Q: The target is a bacterial protein of the nuclear transport factor 2 family.

Target sequence: MLRLQPFWEKRASARDQNTMATEAEKSSIAENFIAALRNRDWKLLHTLFTEDAVWSLPGSSLISGEAQGADAVVVRARLITSYNLTFTLKHILIGQYGVALSLNNTAERDGKILDEHLATVFSLRNGKIARIDTYLSDVDMANAFFV

Starting minibinder: SEEEDLKDLFLEVSVKDGKVEIIISKDPEDMTTAQLRVMINMVQEGIIELRQDPEQTEDNKKMIKALQKLARRLKKLLKEAEEEEEEEDEDKDQ

A model of the two together, with the target as the first chain:
């Protein structure tokens, strides 16, 4: 028997001071995100997000939709890594207000093949990731693979 | 309070005599969007934990499959509930 209950932390009042990240800070956030996924360092990963972070991912798969809150964002990252993907970083792309990853993800699982290109776009607030928007080259492939 | 109501949510999954049994705190059709998001996260946690178990028993595979099915149902309900909330928010902003 597996009994699950939600994990909670008391919410603090949100009084944000919005400070623009430098190019070096944007690169560091993107590098730390990838390193955390590769090392399965969930404590480091959690530190990268605002408390209210949102991750949007297209499709109807198990990993799709909006994950709201830093805890839910980390659960999604853990779920994605549970498929044992190979993450190939192509580029770190610097934006005016954020940073993006250009990635190629590959895997074989239960006779299914994943070979997709994706953009993972981070919107930053005060040096932390406030939003992740993921763009996939083949949503139908992702829907079939992430069951 | 809303946060206290969210803390009362639970999910149990087990196998008895080769059959998967799922017990949830509340009928998914009666859940709010906040409750549905919490429940989806718990289902995903369950799948992660079962996949990490070094013993990949037939019972574990059955439980994962049942949790995957539950996740699809919860995500469908969440989408429907979010559409209802968007309509209410637009009305209030006027």
């Amino acid at each position: 028997m597996l009994r699950l209950q939600p994990f909670w932390e008391k919410r603090a009042s949100a009084r944000d001071q919005n400070t623009m990240a430098t190019e070096a800070e944007k690169s560091s956030i993107a590098e730390n995100f990838i390193a955390a996924l590769r090392n399965r360092d969930w404590k480091l990963l959690h530190t990268l997000f605002t408390e209210d972070a949102v991750w949007s991912l297209p499709g109807s798969s198990l990993i799709s939709g909006e994950a709201q809150g830093a805890d839910a964002v980390v659960v999604r990252a853990r779920l994605i890594t549970s498929y044992n993907l190979t993450f190939t970083l192509k580029h770190i792309l610097i934006g005016q207000y954020g940073v993006a990853l250009s990635l190629n993800n590959t895997a074989e699982r239960d006779g299914k093949i994943l070979d997709e290109h994706l953009a993972t776009v981070f919107s930053l607030r005060n040096g932390k990731i406030a939003r992740i928007d993921t763009y996939l080259s083949d949503v139908d492939m992702a829907n079939a693979f992430f069951v | 309070s809303e946060e206290e109501d969210l803390k009362d949510l639970f999910l149990e999954v087990s196998v008895k005599d080769g059959k998967v049994e799922i017990i949830i705190s509340k009928d998914p059709e009666d859940m709010t969007t906040a409750q549905l998001r919490v429940m989806i996260n718990m289902v995903q946690e369950g799948i992660i934990e079962l996949r990490q178990d070094p013993e990949q028993t037939e019972d574990n595979k059955k439980m994962i499959k049942a949790l995957q099915k539950l996740a699809r149902r919860l995500k469908k309900l969440l989408k429907e509930a979010e559409e209802e909330e968007e309509e209410e928010d637009e009305d209030k902003d006027q």

A: Every structure and outcome here is computed, and none has been confirmed by experiment.

Q: What does Arg51→His do in the binder's second helix?

A: Predicted binding is essentially unchanged, so the starting design remains the reference. Arg51 hydrogen-bonds to target Ser82 and the Val147 backbone and rests against Tyr83, but lies near the target's similarly charged Arg109. In a shifted pose, histidine keeps the Ser82 and Tyr83 contacts and bonds to Arg109 instead of Val147, while binder Glu45 leaves target Val75. These changes may cancel out.

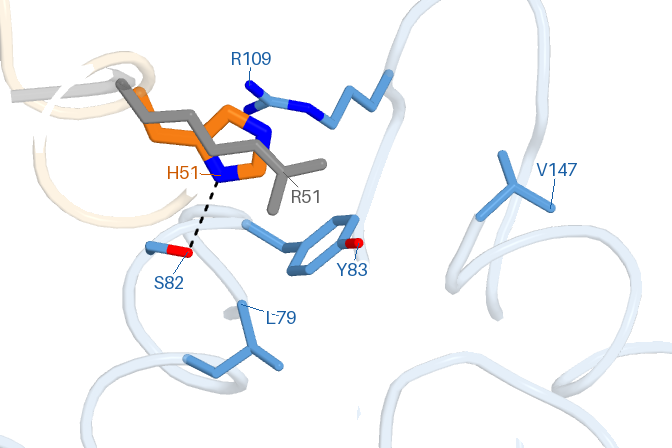
Arg51→His, with the old side chain gray, the new one orange, and target residues including Ser82, Tyr83 and Arg109 blue. In every panel, a dashed line is a polar contact in that particular model; the text counts only contacts that most of the models share.

Q: What about Glu3→Asp/Ile47→Ser?

A: The pair brings a large predicted loss. Binder Glu3 has no consistent target contact, whereas Ile47 lies against target Leu62. The variant cannot be placed reliably on the target. Putting a small polar serine at a hydrophobic contact is the likelier cause, though the two mutations are not separated.

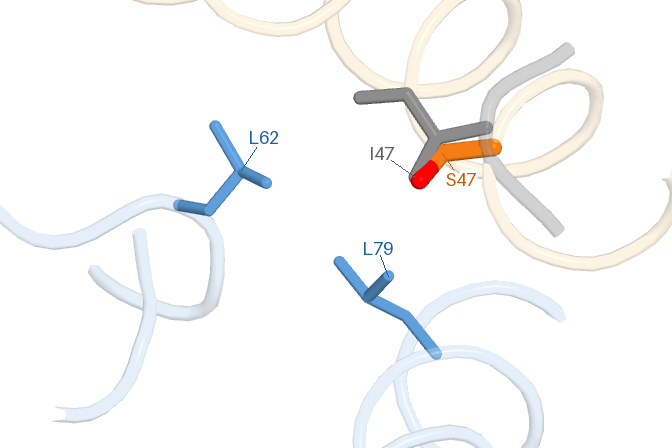
Ile47→Ser beside target Leu62 and Leu79.

Q: How does Ala71→Tyr fare in the third helix?

A: It is predicted to diminish binding. The alanine only grazes target Leu62. There may be too little room for a tyrosine ring, but the modelled complex is too uncertain to show this.

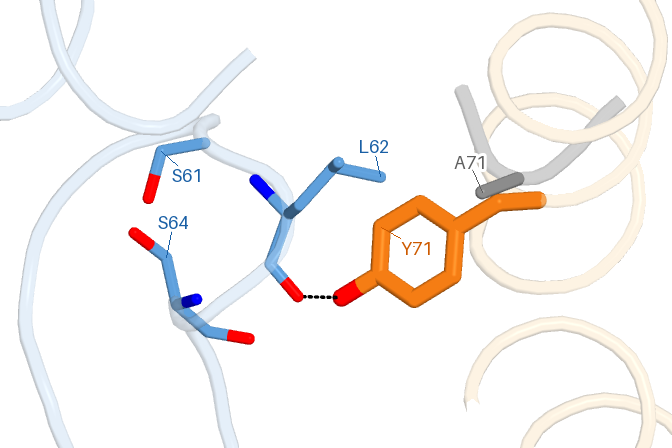
Ala71→Tyr with target Ser61, Leu62 and Ser64.

Q: And Ile48→Trp, in the second helix?

A: Predicted affinity falls. Isoleucine sits against Arg78 and Leu79 on a target helix. Tryptophan keeps both contacts and adds a hydrogen bond to the Arg78 backbone, while binder Ile47 reaches target Leu79. The contacts do not explain the loss, and they show that extra interactions need not improve a design.

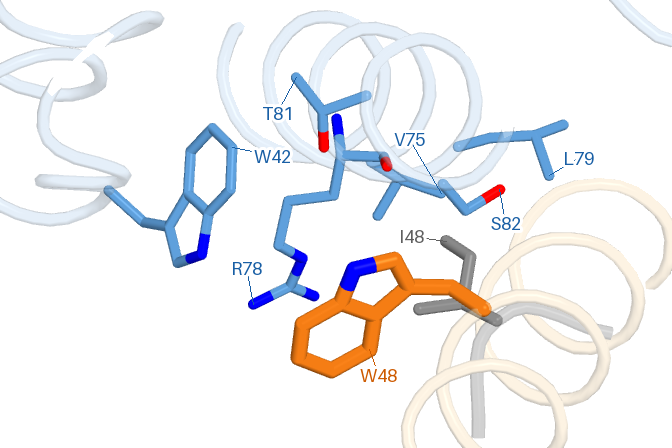
Ile48→Trp among target residues including Val75, Arg78 and Leu79.

Q: What happens with Gln44→His, a helical turn away?

A: The predicted effect is positive, and this variant becomes the reference. Glutamine hydrogen-bonds to the backbone of target Leu62 and touches Leu79. Histidine lies against both leucines, suggesting that a flat ring suits this hydrophobic patch. The pose also moves, taking binder Lys75 out of its packing with Leu62 and away from target Arg76, which may ease charge repulsion.

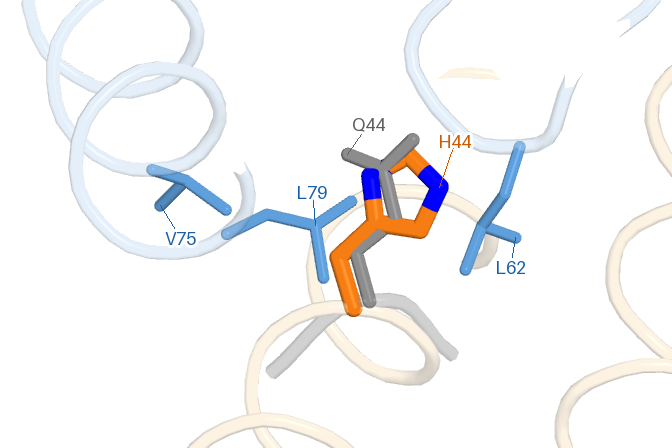
Gln44→His with target Leu62, Val75 and Leu79.

Q: Does the charge reversal Glu58→Lys matter?

A: The predicted effect is neutral, and the mutation is not kept. Neither side chain at this third-helix position engages the target consistently, which probably explains the tolerance.

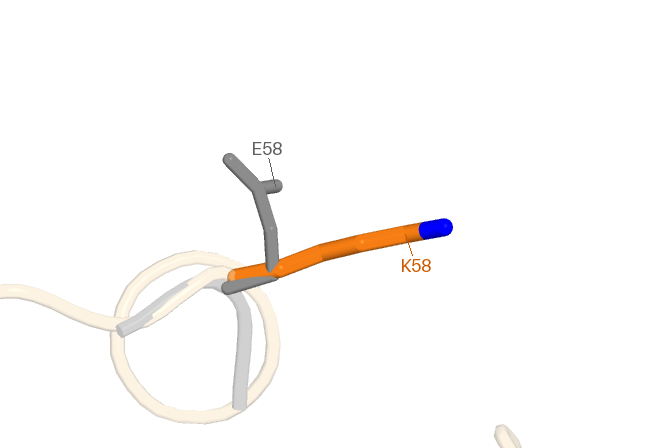
Glu58→Lys, with no target residue near enough to draw.

Q: What comes of Arg37→Phe/Asn41→Leu?

A: Predicted affinity falls sharply. In the second helix, Arg37 touches target Gln68 and Asn41 touches target Ala72. The replacements preserve those contacts, and phenylalanine adds target Ala67. However, the binder repositions, and its Arg51 loses the bond to the target's Val147 backbone. The rearrangement may outweigh the added hydrophobic contact, but neither mutation can be blamed alone.

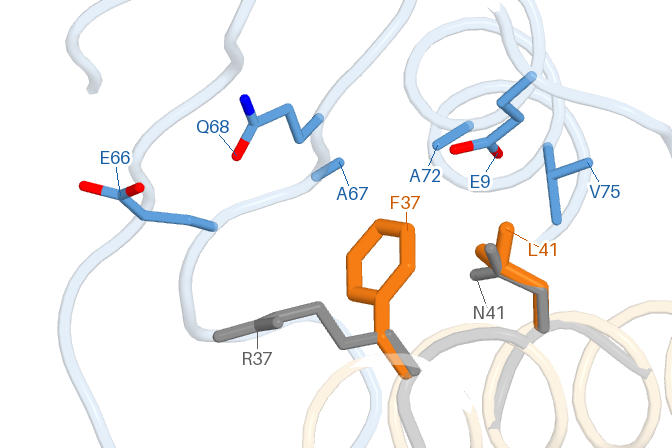
Arg37→Phe/Asn41→Leu near target Ala67, Gln68 and Ala72, with the old binder overlaid on the new pose.

Q: And Gly46→Gln?

A: Predicted binding holds steady, and the reference stays. Glutamine generally favors a helix more than glycine does, but neither makes lasting contact with the target from this second-helix position.

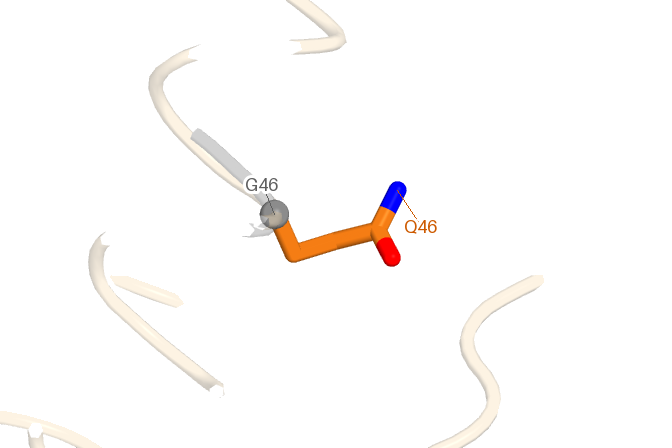
Gly46→Gln, with no target residue within drawing range.

Q: How does Arg51→Thr compare with the reference?

A: The predicted effect is strongly negative, and no dependable binding pose emerges. Short, branched threonine probably cannot reach target Ser82 and Tyr83 as both arginine and histidine do.

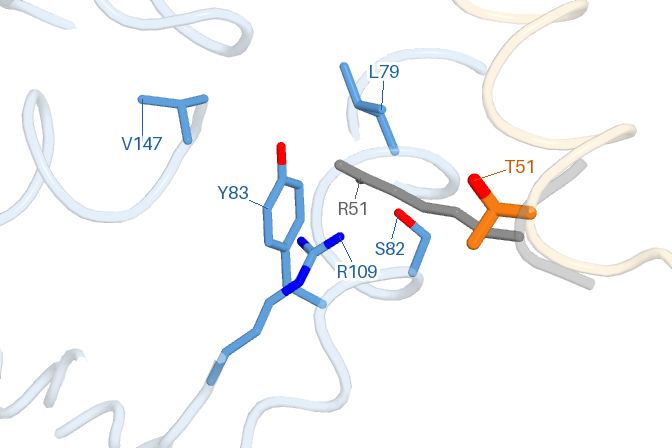
Arg51→Thr with target Ser82, Tyr83, Arg109 and Val147.

Q: What does Arg37→Thr do?

A: It is predicted to diminish binding greatly. Arginine leans on Gln68 in a target strand, whereas threonine finds no regular partner and the binder shifts. The long side chain may help set the orientation, and threonine is also less suited to a helix.

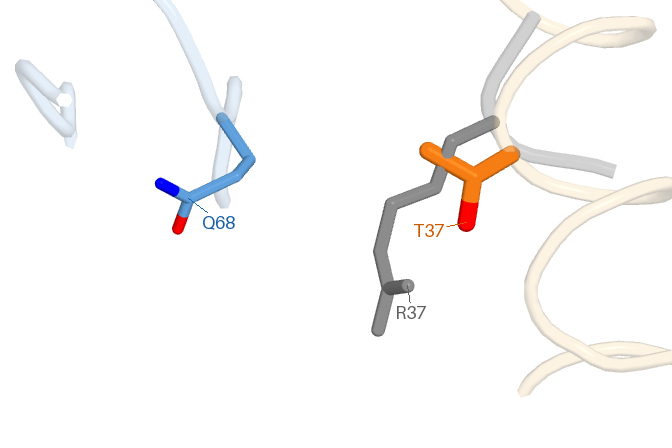
Arg37→Thr beside target Gln68.

Q: What about His44→Trp/Lys75→Val?

A: This gives a large predicted loss. In the reference, His44 contacts target Leu62 and Leu79, while Lys75, in the third helix, hydrogen-bonds to the target's loop backbone at Ser61, Leu62 and Ser64. The variant's placement is uncertain. Valine's side chain cannot make those bonds and tryptophan may be too bulky, so either or both could be responsible.

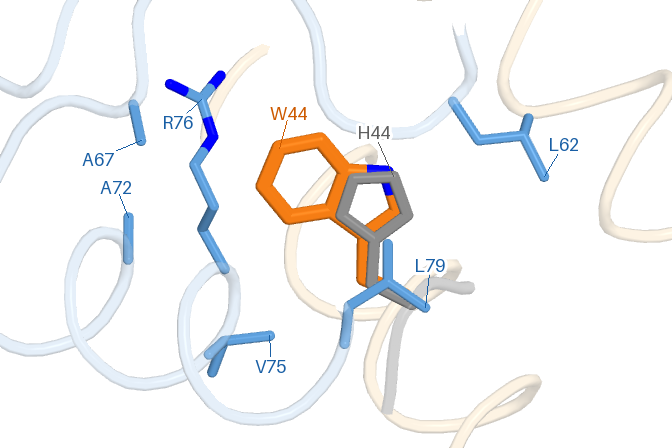
His44→Trp amid target residues including Leu62, Val75 and Leu79.

Q: How does Arg51→Gln fare?

A: Predicted affinity falls steeply, with no trustworthy model of the complex. Glutamine can form hydrogen bonds, so that ability alone seems insufficient. The broader flat groups of arginine and histidine may fit better against target Tyr83 while bonding to Ser82.

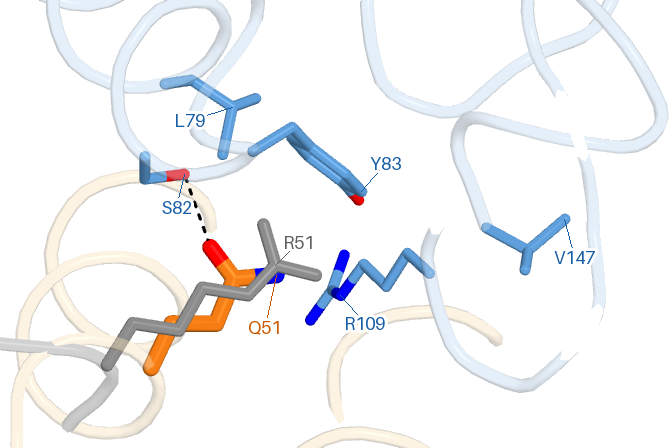
Arg51→Gln near target Ser82, Tyr83, Arg109 and Val147.

Q: And Arg37→Gln/Glu45→Tyr?

A: The predicted effect is negative. Binder Glu45, in the second helix, contacts target Val75 and forms a salt bridge with Arg78. Tyrosine merely brushes both, and Gln37 hardly reaches target Gln68. The pose changes too, breaking the bond from binder Arg51 to target Val147. Losing the charge pair may contribute, but its share cannot be isolated.

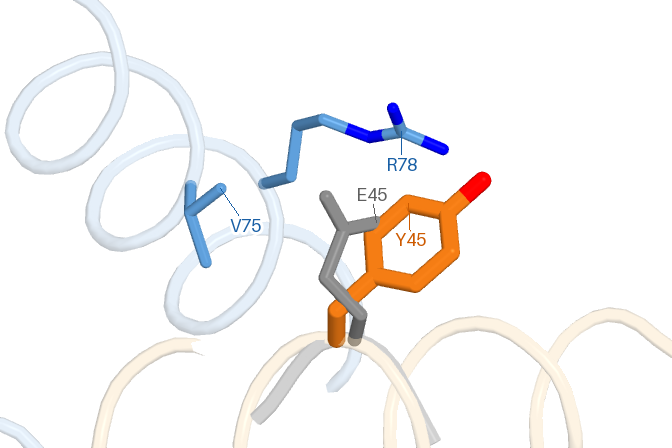
Glu45→Tyr with target Val75 and Arg78.

Q: What is the result of Arg51→Met/Gln68→Phe?

A: Together they are predicted to diminish binding severely. The binder's own Gln68, in the third helix, rests on target Val147 and hydrogen-bonds to its backbone, while Arg51 bonds to that backbone and to target Ser82. Nonpolar side chains cannot replace those bonds. That is a plausible cause, although the variant has no reliable pose to inspect.

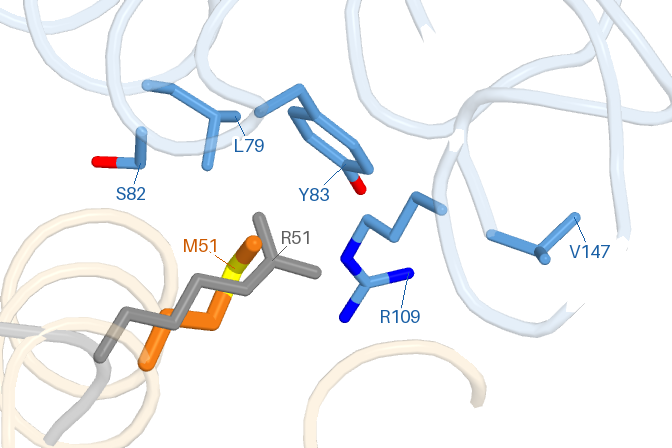
Arg51→Met beside target Ser82, Tyr83, Arg109 and Val147.

Q: What happens with Ile22→Val/Gln52→Glu?

A: Predicted affinity rises, and both mutations join His44 in the reference. Binder position 22, in the second strand, has no persistent target contact before or after. Gln52 in the second helix has none either, but Glu52 forms a salt bridge with Arg40 on a target loop. This new charge pair is the likelier source of the gain, though a contribution from Val22 cannot be excluded.

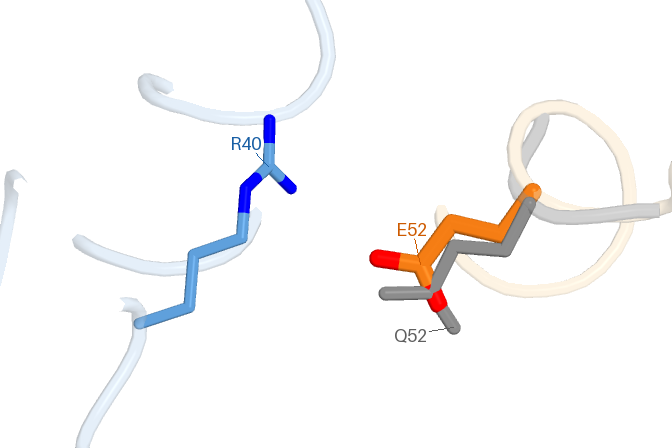
Gln52→Glu with target Arg40.

Q: Does Glu21→Val, in that same strand, change anything?

A: It makes no appreciable difference to predicted binding and is not carried forward. Neither glutamate nor valine has a settled contact with the target.

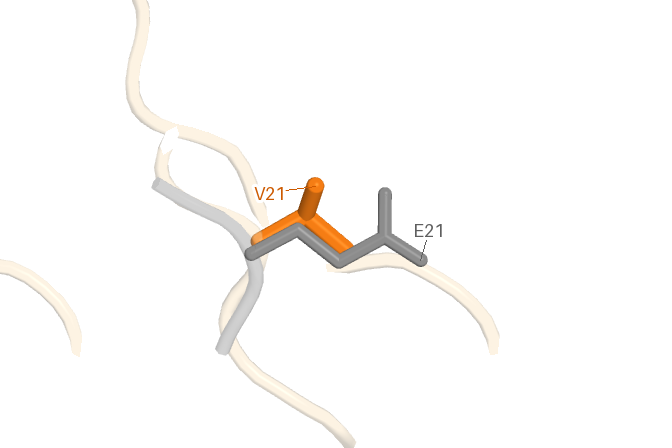
Glu21→Val, with no target residue close enough to show.

Q: What about His44→Phe?

A: It is predicted to boost binding, and the variant becomes the reference. Beforehand, His44 touches target Leu62 and Leu79 and, in that model, also bonds to the Leu62 backbone. Phenylalanine instead settles against target Val75 and Leu79, where a nonpolar ring plausibly fits better. Binder Arg51 gains packing against target Ser82 but loses its Val147 bond, while binder Arg37 and Ile47 leave target Gln68 and Leu62, respectively. Those contacts therefore seem dispensable in this setting.

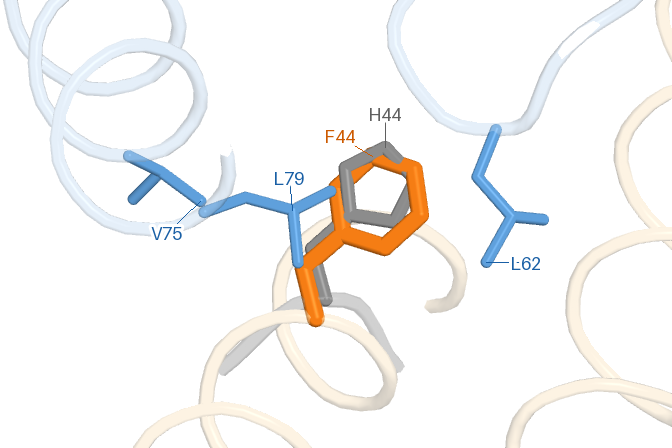
His44→Phe with target Leu62, Val75 and Leu79.

Q: And Ile48→Asn?

A: The result is a predicted loss. Asparagine retains isoleucine's contacts with target Arg78 and Leu79 and adds hydrogen bonds to the backbone of Val75 and Leu79. As the pose adjusts, binder Arg37, Phe44 and Ile47 gain contacts, but binder Gln68 loses its packing against target Val147. Burying a polar amide may cost more than the bonds return. Since tryptophan also falls short, this site seems to prefer a medium-sized aliphatic side chain.

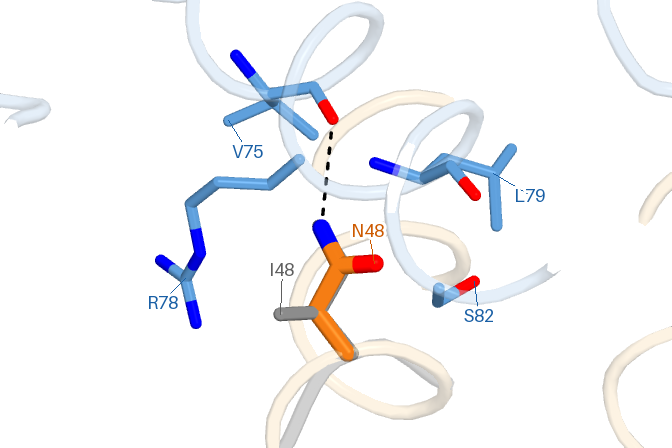
Ile48→Asn near target Val75, Arg78, Leu79 and Ser82, with the old binder overlaid on the new pose.

Q: Which design is best overall?

A: The one carrying Ile22→Val/Gln44→Phe/Gln52→Glu. It shows a large predicted gain over the start, and its interface is modelled with confidence.

Final sequence: SEEEDLKDLFLEVSVKDGKVEVIISKDPEDMTTAQLRVMINMVFEGIIELREDPEQTEDNKKMIKALQKLARRLKKLLKEAEEEEEEEDEDKDQ

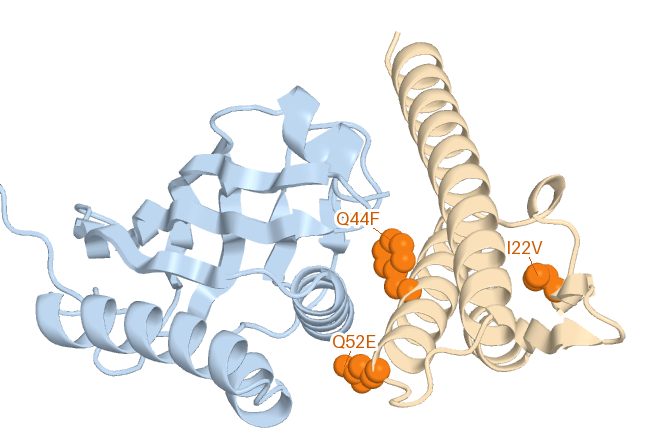
The final complex, with the target pale blue, the binder pale orange, and side chains that differ from the start as orange spheres.

Q: What does this target want from a binder?

A: The predictions favor a helix that lays hydrophobic side chains against target Val75, Arg78 and Leu79. That means a ring at binder position 44, with phenylalanine the best of those tried, and isoleucine at 48. Polar contacts surround this core. Binder position 51 should reach target Ser82 and Tyr83, as arginine does and histidine can in the starting design, and glutamate at 52 appears useful opposite target Arg40. From the third helix, binder Gln68 and Lys75 hydrogen-bond to the target backbone at Val147 and Ser64.

The predictions disfavor threonine or glutamine at binder position 51, threonine at 37, tryptophan or asparagine at 48, and tyrosine at 71. They also support keeping binder Asn41, Glu45, Ile47, Gln68 and Lys75, though that evidence comes only from paired mutations. The single changes away from the interface, at positions 21, 46 and 58, offer no predicted benefit.